Reading a Minibinder Interface, One Mutant at a Time

Target, Peptidase M15A C-terminal domain-containing protein from Tenacibaculum: MTRDKVIELLKQYFQVYELVGRKTYKKYGEDSWQFLQTEALHTLLVLRVLVGRKATINDWYWGGKYQQRGLRTNLQQLFRFYFLKRRLYLSGHVLGCAFDVIFEGISANEVRRLIIANQHKFPYKIRLERKKNGKFITWVHIDTKYLKRNPKVYLFNV
Starting binder, an 83-residue minibinder: MSKKKKSRKRRRKFIRMADILFDLMEMFIAIQKELDDSDGLSGEEKQFLKNRQKEILEAIVKSFLELIKIIRDDDDDDDDDDQ

Folding the sequences together gives this model.
């Protein structure tokens, strides 16, 4: 499936301002798609279809506080004001490879179980964050920052 | 659309595409810095970064070609007086 077809299908479920922050969307509008990895977008599409429920990633566009559950633009800030010797941190979100998703009417634990049971439907290896600081997270973190040696679905804790 | 509105629309599109190109280049450079300072990266982690960098390069090329099209469309408008 081509990148253009993936984006065409994803637009049935998401606007790009749900996948990027306010500053990115204000600056680039619909061209903001260019910063998101094809594999991650295809993975998000398969996930959304699999779960079949309303999904929330960012909500800043209609007055919410979430802007960083898709693309994170920390690099732009670092390069524009960068004169310090800071190490760059390249998370899946910074690379445009990760999404944090909440689905209506189903828990994150249930969605992770559904993903594992249906892993053959995903076109790529995926990583799922399961716990943060010893507690199961209440959102679904999914990314395509997989290694060749990883299983189809790689569970990790932060 | 008046000539002033068309000119402002082209200028805004050019500026937006140039900003996109610059930000994509920043991401490319950030990945290159991580690859260059690779003491803590496995070969597989390097390969993931190289693959992501390749896709970003493709977006850079597309953005650059769009900038060229904007410039050529402006030149074509200037050359129409020969017909």
């Amino acid at each position: 499936m081509t990148r253009d077809k993936v984006i065409e299908l994803l637009k049935q479920y998401f606007q790009v301002y749900e996948l990027v922050g306010r500053k990115t969307y204000k600056k680039y509008g619909e061209d903001s798609w260019q910063f998101l990895q094809t594999e991650a977008l295809h993975t998000l599409l398969v996930l959304r279809v699999l779960v079949g429920r309303k999904a929330t990633i960012n909500d800043w566009y209609w007055g919410g506080k979430y802007q960083q559950r898709g693309l994170r633009t920390n690099l732009q800030q670092l390069f524009r004001f960068y004169f310090l010797k800071r190490r760059l941190y390249l998370s899946g979100h910074v690379l445009g490879c990760a999404f944090d998703v909440i689905f209506e009417g189903i828990s994150a634990n249930e969605v992770r179980r559904l993903i594992i049971a249906n892993q053959h439907k995903f076109p790529y290896k995926i990583r799922l964050e399961r716990k943060k600081n010893g507690k199961f997270i209440t959102w679904v973190h999914i990314d395509t920052k997989y290694l060749k040696r990883n299983p189809k679905v790689y569970l990790f804790n932060v | 659309m008046s000539k002033k509105k068309k000119s402002r629309k082209r200028r805004r599109k050019f500026i937006r595409m140039a900003d996109i190109l610059f930000d994509l280049m920043e991401m490319f450079i950030a990945i290159q810095k991580e690859l260059d300072d690779s003491d803590g990266l496995s070969g597989e982690e390097k390969q993931f970064l190289k693959n992501r960098q390749k896709e970003i390069l493709e977006a850079i090329v597309k953005s650059f070609l769009e900038l060229i099209k904007i410039i050529r469309d402006d030149d074509d408008d200037d050359d129409d007086d020969d017909q």

The binder lays two helices against the target. Helix 1 runs along the target's K27, Y28, D31 and F35, then on towards F79, L88, L90 and L95. Helix 2 covers the target's Q37, L95, K145, L147 and R149, and reaches R3 and Q34. So the site mixes greasy and aromatic patches with several positive charges. Structures and outcomes alike are computed, not measured: each mutation's effect is inferred from how a structure prediction model rates the interface. Each mutant is built on the baseline, the best design so far, which at first is the starting binder.

The first mutant carries D to I at position 19 and D to S at position 23, both on helix 1. In the baseline, D19 packs against the target's K27, while D23 forms a salt bridge with K27, hydrogen-bonds to Y28 and packs on Y28 and F35. Honestly, this mutant looks like a large step backward in the prediction, so the baseline stays. I19 now leans on the target's Y28, and S23 keeps its Y28 contacts but loses the salt bridge. Removing two negative charges beside a lysine probably hurts, though the pair can't be separated.

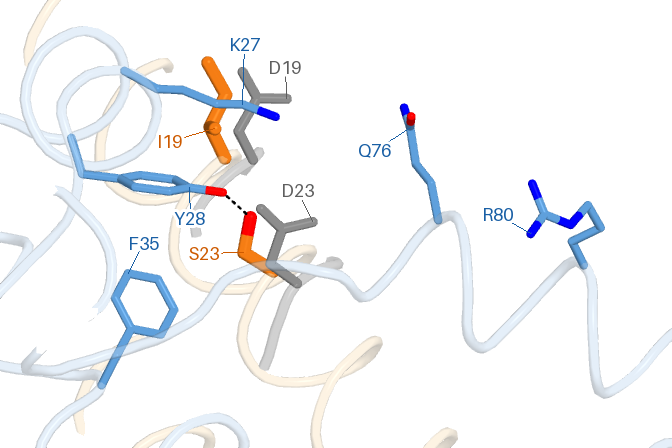
The mutations D to S at position 23 and D to I at position 19, with the old side chains in gray, the new ones in orange and target residues including K27, Y28 and F35 in blue. Each close-up shows one of several predicted models, with close polar atoms joined by dashes; the text follows the consensus of the predictions, so the two can differ.

Next come four helix 1 mutations: R to H at 16, M to H at 17, D to E at 19 and I to F at 29. R16 packs on the target's Y28 and pairs with D31, M17 only grazes D31 and Q34, D19 sits on K27, and I29 has no steady contact. Introduce all four and what you get is a predicted improvement in binding, so this mutant becomes the baseline. H16 still packs on Y28 and hydrogen-bonds to D31, and E19 keeps a negative charge on K27. The contacts change too little to say which mutation helps.

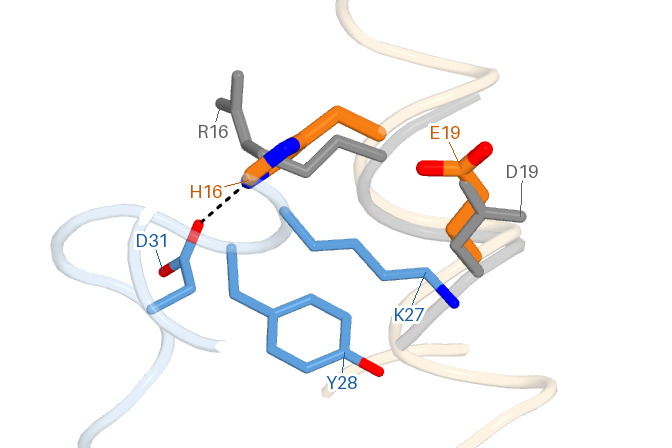
The mutations R to H at position 16 and D to E at position 19, near the target's K27, Y28 and D31.

Now consider K to N at 33, E to V at 34, S to A at 38 and F to L at 48. K33 packs on the target's L88, E34 on L90 and F48, on helix 2, on L95 and K145; S38, in the loop, just brushes R87. Of the two, the baseline and this mutant, the better predicted binder is the baseline, by a wide margin. The model no longer settles on a placement for the mutant, so there are no new contacts to read. Losing the aromatic ring at 48 may contribute, but four changes are tangled together.

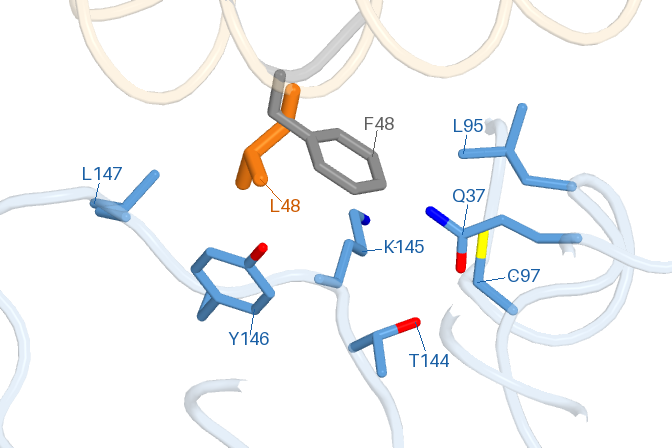
The mutation F to L at position 48, laid onto the earlier design's pose, near the target's L95, K145 and L147.

Another mutant combines I to A at 20, M to L at 27, K to A at 33 and D to S at 80. I20 packs on the target's Y28, D31 and F35; M27 skims L75, L78, V94 and L95; K33 packs on L88; D80 has no steady contact. Honestly, it looks like a large step backward by the model's reckoning, and the baseline stays. A20 reaches only Y28, L27 grazes only V94, and A33 touches nothing steadily. Elsewhere H16 gains packing on D31, and E19's backbone hydrogen-bonds to Y28. The likely cost is the smaller side chain at 20, which covers less surface.

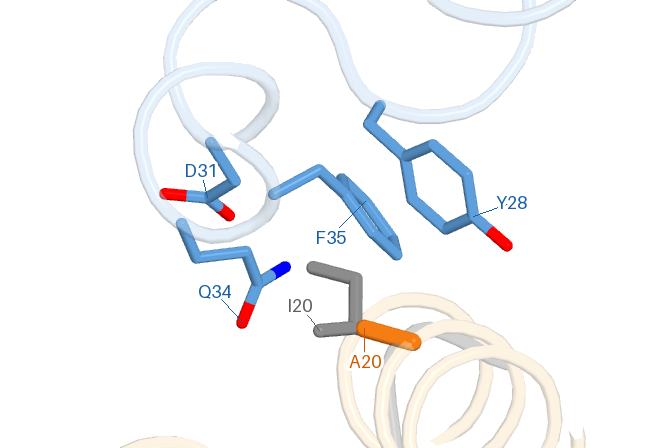
The mutation I to A at position 20, beside the target's Y28, D31 and F35.

Take A to S at 30 with R to M at 52. A30 packs on the target's L78. R52, on helix 2, hydrogen-bonds to the backbone of F35 and L95 and packs on Q37, L95 and C97. Introduce both and what you get is a steep predicted decline in binding; the baseline holds. The model finds no dependable docking for this mutant. Methionine can't replace arginine's hydrogen bonds, which is a plausible reason, though A30 changes too.

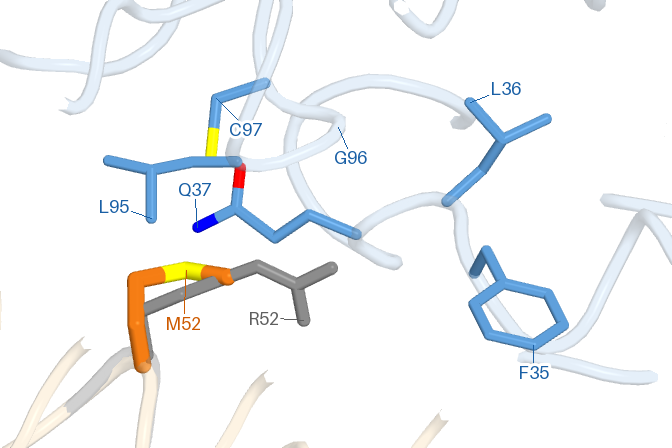
The mutation R to M at position 52, laid onto the earlier design's pose, near the target's F35, Q37, L95 and C97.

I to A at 20 returns, this time with E to K at 34. I20 covers the target's Y28, D31 and F35, and E34 packs on L90. Of the two, the baseline and this mutant, the better predicted binder is again the baseline, and by a lot. A20 keeps only Y28, while K34 packs on L88 and L90 and hydrogen-bonds to the backbone of L88. E19's backbone also bonds to Y28, and M27 packs on F35. Since position 34 gains contacts, the shrunken side chain at 20 is the likelier problem.

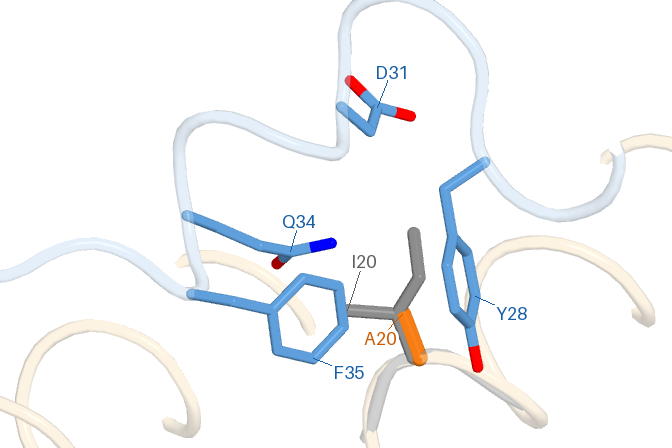
The mutation I to A at position 20, in the second mutant to carry it, near the target's Y28, D31, Q34 and F35.

This mutant changes D to V at 23, F to V at 48, R to Y at 52 and E to S at 55. D23 holds the target's K27 and Y28 and packs on F35, F48 packs on L95 and K145, and R52 bonds to the backbone of F35 and L95. E55 forms a salt bridge with R3, hydrogen-bonds to T38 and packs on Q37. Honestly, it looks like a large predicted step backward, and the baseline remains. No trustworthy placement emerges. Both acids that face positive target residues are gone, which probably matters, but no single mutation can be blamed.

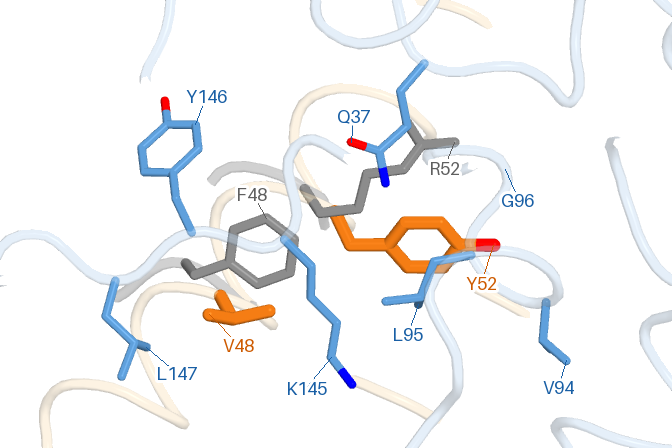
The mutations R to Y at position 52 and F to V at position 48, near the target's Q37, L95, K145 and L147.

Here the set is E to N at 19, E to D at 26, F to P at 48 and E to N at 55. E19 packs on the target's K27, E26 skims L75 and Q76, F48 packs on L95 and K145, and E55 engages R3, Q37 and T38. Introduce them and what you get is a severe predicted decline in binding, so the baseline is unchanged. The model can't place this mutant reliably either. Proline fits poorly inside a helix, so position 48 is one suspect among four.

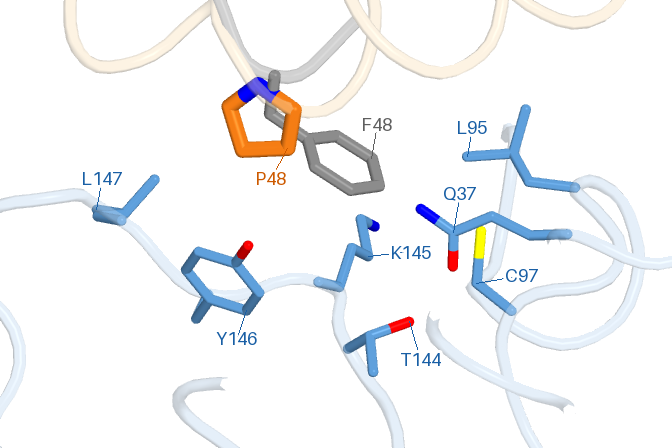
The mutation F to P at position 48, laid onto the earlier design's pose, near the target's L95, K145 and L147.

A gentler pair is E to D at 19 and I to L at 31. E19 packs on the target's K27 and I31 on L95. Of the two, the baseline and this mutant, the better predicted binder is the baseline, this time by a clear but not large difference. D19 still packs on K27 and L31 still packs on L95, so the listed contacts don't explain the loss.

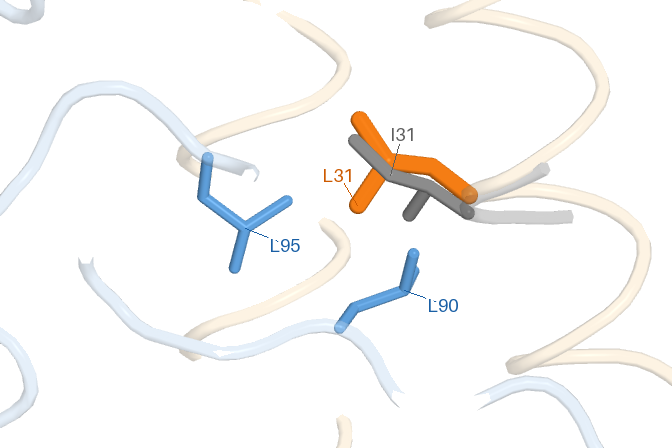
The mutation I to L at position 31, beside the target's L90 and L95.

Then come E to L at 19, E to R at 26, E to D at 45 and R to F at 52. E19 sits on the target's K27, E26 skims L75 and Q76, E45 packs on L147, and R52 bonds to the backbone of F35 and L95. Honestly, this mutant looks like a large step backward in the model, and the baseline stays. Its docking can't be trusted, so no contacts can be compared. Phenylalanine can't make arginine's side-chain hydrogen bonds, a likely handicap, but only one of four changes.

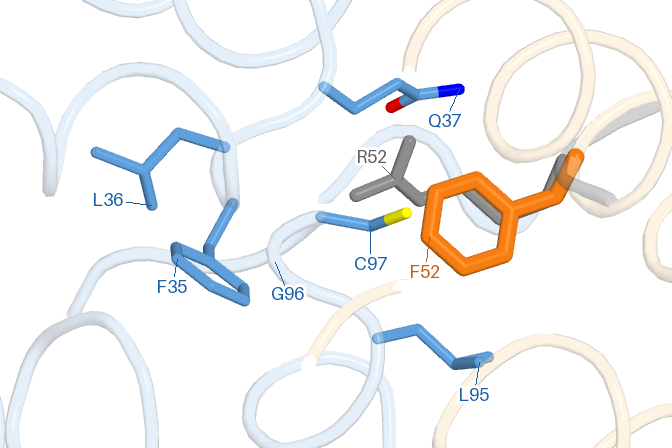
The mutation R to F at position 52, laid onto the earlier design's pose, near the target's F35, Q37, L95 and C97.

At the end of helix 1 and in the loop, another mutant has K to N at 33, E to D at 34, D to E at 37 and S to P at 38. K33 packs on the target's L88 and E34 on L90, while D37 and S38 only brush R86 and R87. Introduce all four and what you get is no real shift in predicted binding, so the baseline is kept. N33 moves to Y82, and D34 packs on R87, L88 and L90 and hydrogen-bonds to the backbone of L88. E37 grazes R87, P38 touches nothing steadily, and G40's backbone bonds to R87. Keeping an acid at 34, near R87, may help this stretch adapt.

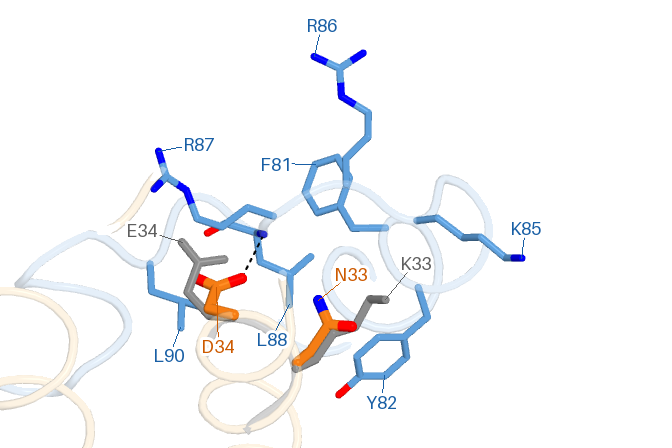
The mutations E to D at position 34 and K to N at position 33, near the target's Y82, R87, L88 and L90.

Now M to L at 27 pairs with L to I at 67. M27 lightly touches the target's L75, L78, V94 and L95; L67, on helix 2, has no steady contact. Of the two, the baseline and this mutant, the better predicted binder is the mutant, and it becomes the new baseline. L27 grazes only V94, I67 still touches nothing steadily, and E44 gains packing on K148. These contacts don't account for the gain.

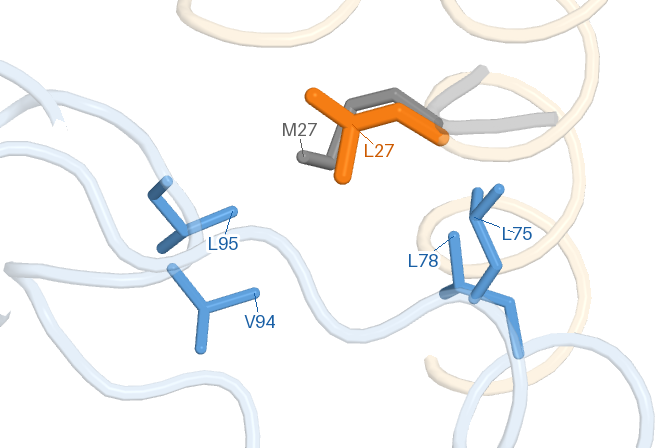
The mutation M to L at position 27, near the target's L75, L78, V94 and L95.

On that new baseline, the next mutant makes D to E at 23, F to Y at 29, E to Q at 44 and R to K at 52. D23 holds the target's K27 and Y28, F29 is free, and R52 bonds to the backbone of F35 and L95. E44 packs on L147, K148 and R149, with a hydrogen bond and a salt bridge to R149. Honestly, it looks like a large predicted step backward, and the baseline stays. The model loses its grip on the pose. Glutamine's missing charge near R149 is one plausible cost, but even the milder swaps can't be cleared.

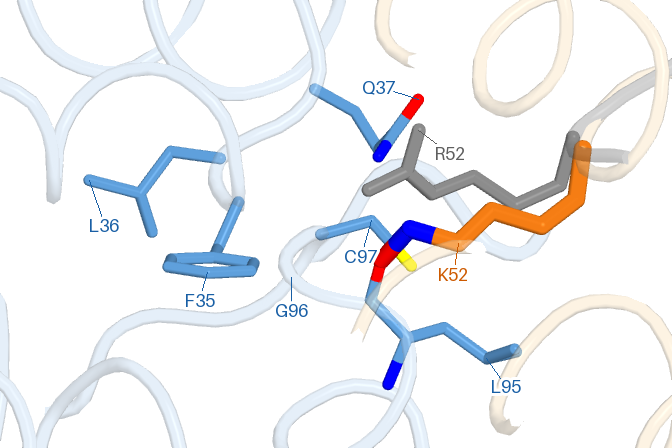
The mutation R to K at position 52, near the target's F35, Q37, L95 and C97.

E to Q at 26 joins E to L at 44. E26 packs on the target's F79, and E44 makes its packing and charged contacts with L147, K148 and R149. Introduce both and what you get is a plain decline in predicted binding, so the baseline stands. Q26 only skims F79, and L44 still packs on L147 and K148 but loses R149. An uncharged leucine can't form that salt bridge, the likeliest reason.

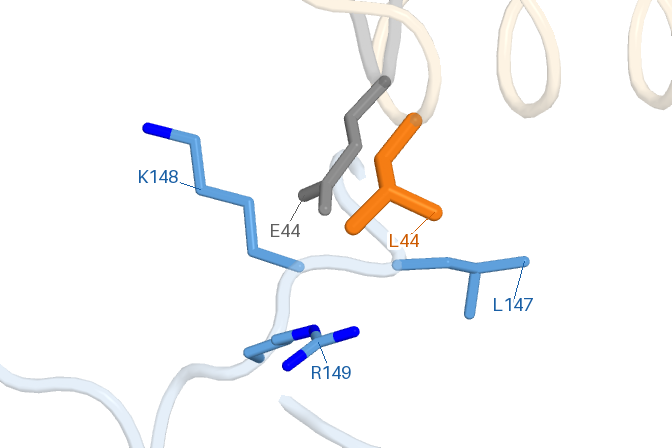
The mutation E to L at position 44, beside the target's L147, K148 and R149.

Bulk arrives with K to Y at 33 and E to W at 34, alongside I to T at 20 and K to N at 62. I20 packs on the target's Y28, D31 and F35, K33 on F81 and E34 on L90, while K62 brushes Q34. Of the two, the baseline and this mutant, the better predicted binder is the baseline, by a wide margin. The mutant has no settled pose. Threonine is smaller and more polar than isoleucine, which may weaken the greasy contact at 20, but the large rings can't be ruled out.

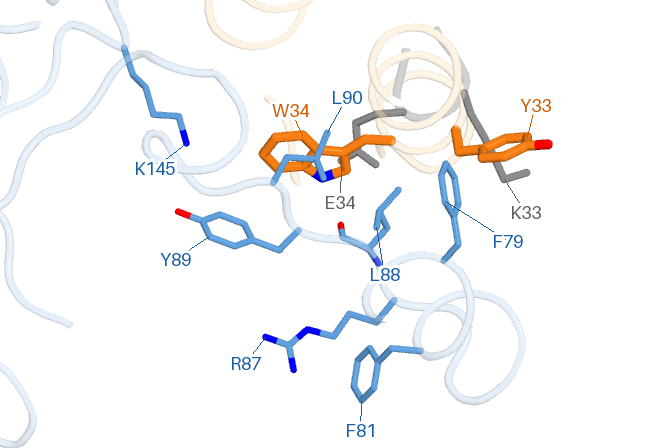
The mutations E to W at position 34 and K to Y at position 33, near the target's F81, L88 and L90.

The next mutant carries R to K at 12, H to Q at 16, E to I at 26 and E to D at 44. R12 has no steady contact, H16 packs on the target's Y28 and bonds to D31, E26 packs on F79, and E44 holds L147, K148 and R149. Honestly, it looks like a wash in the prediction, so the baseline is kept. Q16 keeps both partners and adds a bond to Y28's backbone, I26 shifts to L75, and D44 drops K148 but keeps L147 and R149. Aspartate's negative charge likely explains why position 44 copes.

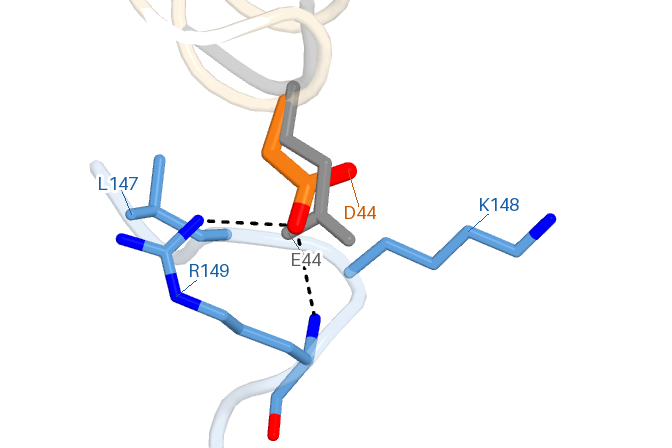
The mutation E to D at position 44, beside the target's L147, K148 and R149.

Another set is L to E at 27, D to E at 37, E to L at 44 and E to A at 55. L27 grazes the target's V94, D37 is free, E44 holds R149 and its neighbors, and E55 engages R3, Q37 and T38. Introduce these and what you get is a sharp predicted decline in binding; the baseline stays. No reliable pose remains. Losing the acids that face R149 and R3 is a reasonable suspect, though a charge at 27 may also hurt.

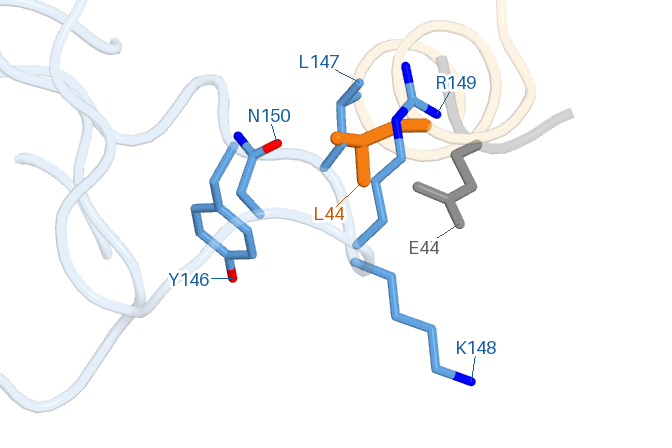
The mutation E to L at position 44, laid onto the earlier design's pose, near the target's L147, K148 and R149.

F to H at 22 comes with E to K at 34. F22 packs on the target's F79 and E34 on L90. Of the two, the baseline and this mutant, the better predicted binder is neither, so the baseline is retained. H22 loses steady contact, but K34 packs on L90 and bonds to the backbone of L88. L27 now packs on L75, A30 on F79 and K33 on L88, and these gains may offset the loss.

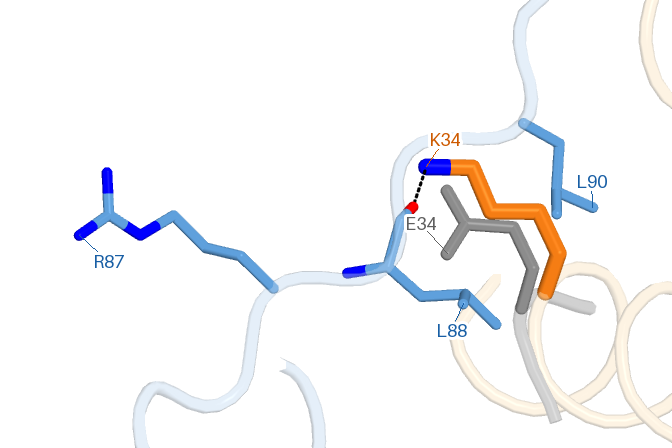
The mutation E to K at position 34, near the target's R87, L88 and L90.

The best design overall is therefore the one made by M to L at 27 and L to I at 67, on top of the earlier four mutations. It is predicted to be far better than the starting binder: MSKKKKSRKRRRKFIHHAEILFDLMELFFAIQKELDDSDGLSGEEKQFLKNRQKEILEAIVKSFLEIIKIIRDDDDDDDDDDQ

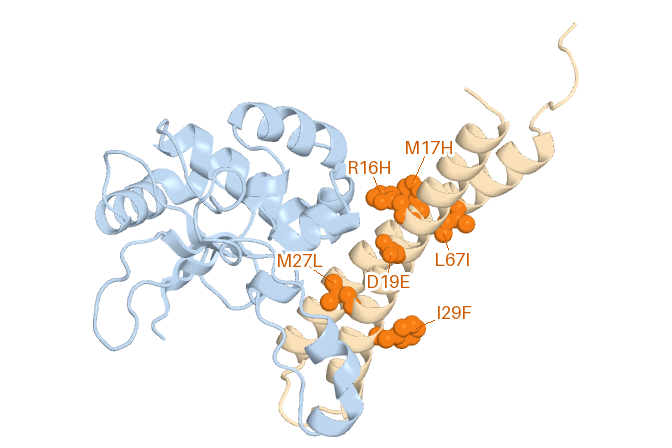
The whole final complex, with the target in pale blue, the binder in pale orange and the side chains that differ from the start as orange spheres.

What does this target want from a binder? No mutation was tried alone, so these lessons are what the predictions favor, not proof. The clearest concerns position 20: they favor isoleucine against the target's Y28, D31 and F35. Alanine fails there twice, while its partners M to L at 27 and E to K at 34 each appear in mutants that do well or hold level.

Acids suit the positive patches: D at 23 and E at 19 near K27, E at 55 near R3, and E or D at 44 near R149. Every uncharged replacement at these positions sits in a losing mutant, as does E at 23. On helix 2, F at 48 and R at 52 also look worth keeping, since every substitute tried, even lysine for arginine, comes with a large predicted loss, always in company.

Other places give more room. Position 16 accepts H or Q, 26 accepts I, and 34 accepts D or K in mutants that hold level. Avoid shrinking I20, stripping the acids that face K27, R3 and R149, or putting proline in helix 2, and be wary of large rings at 33 and 34.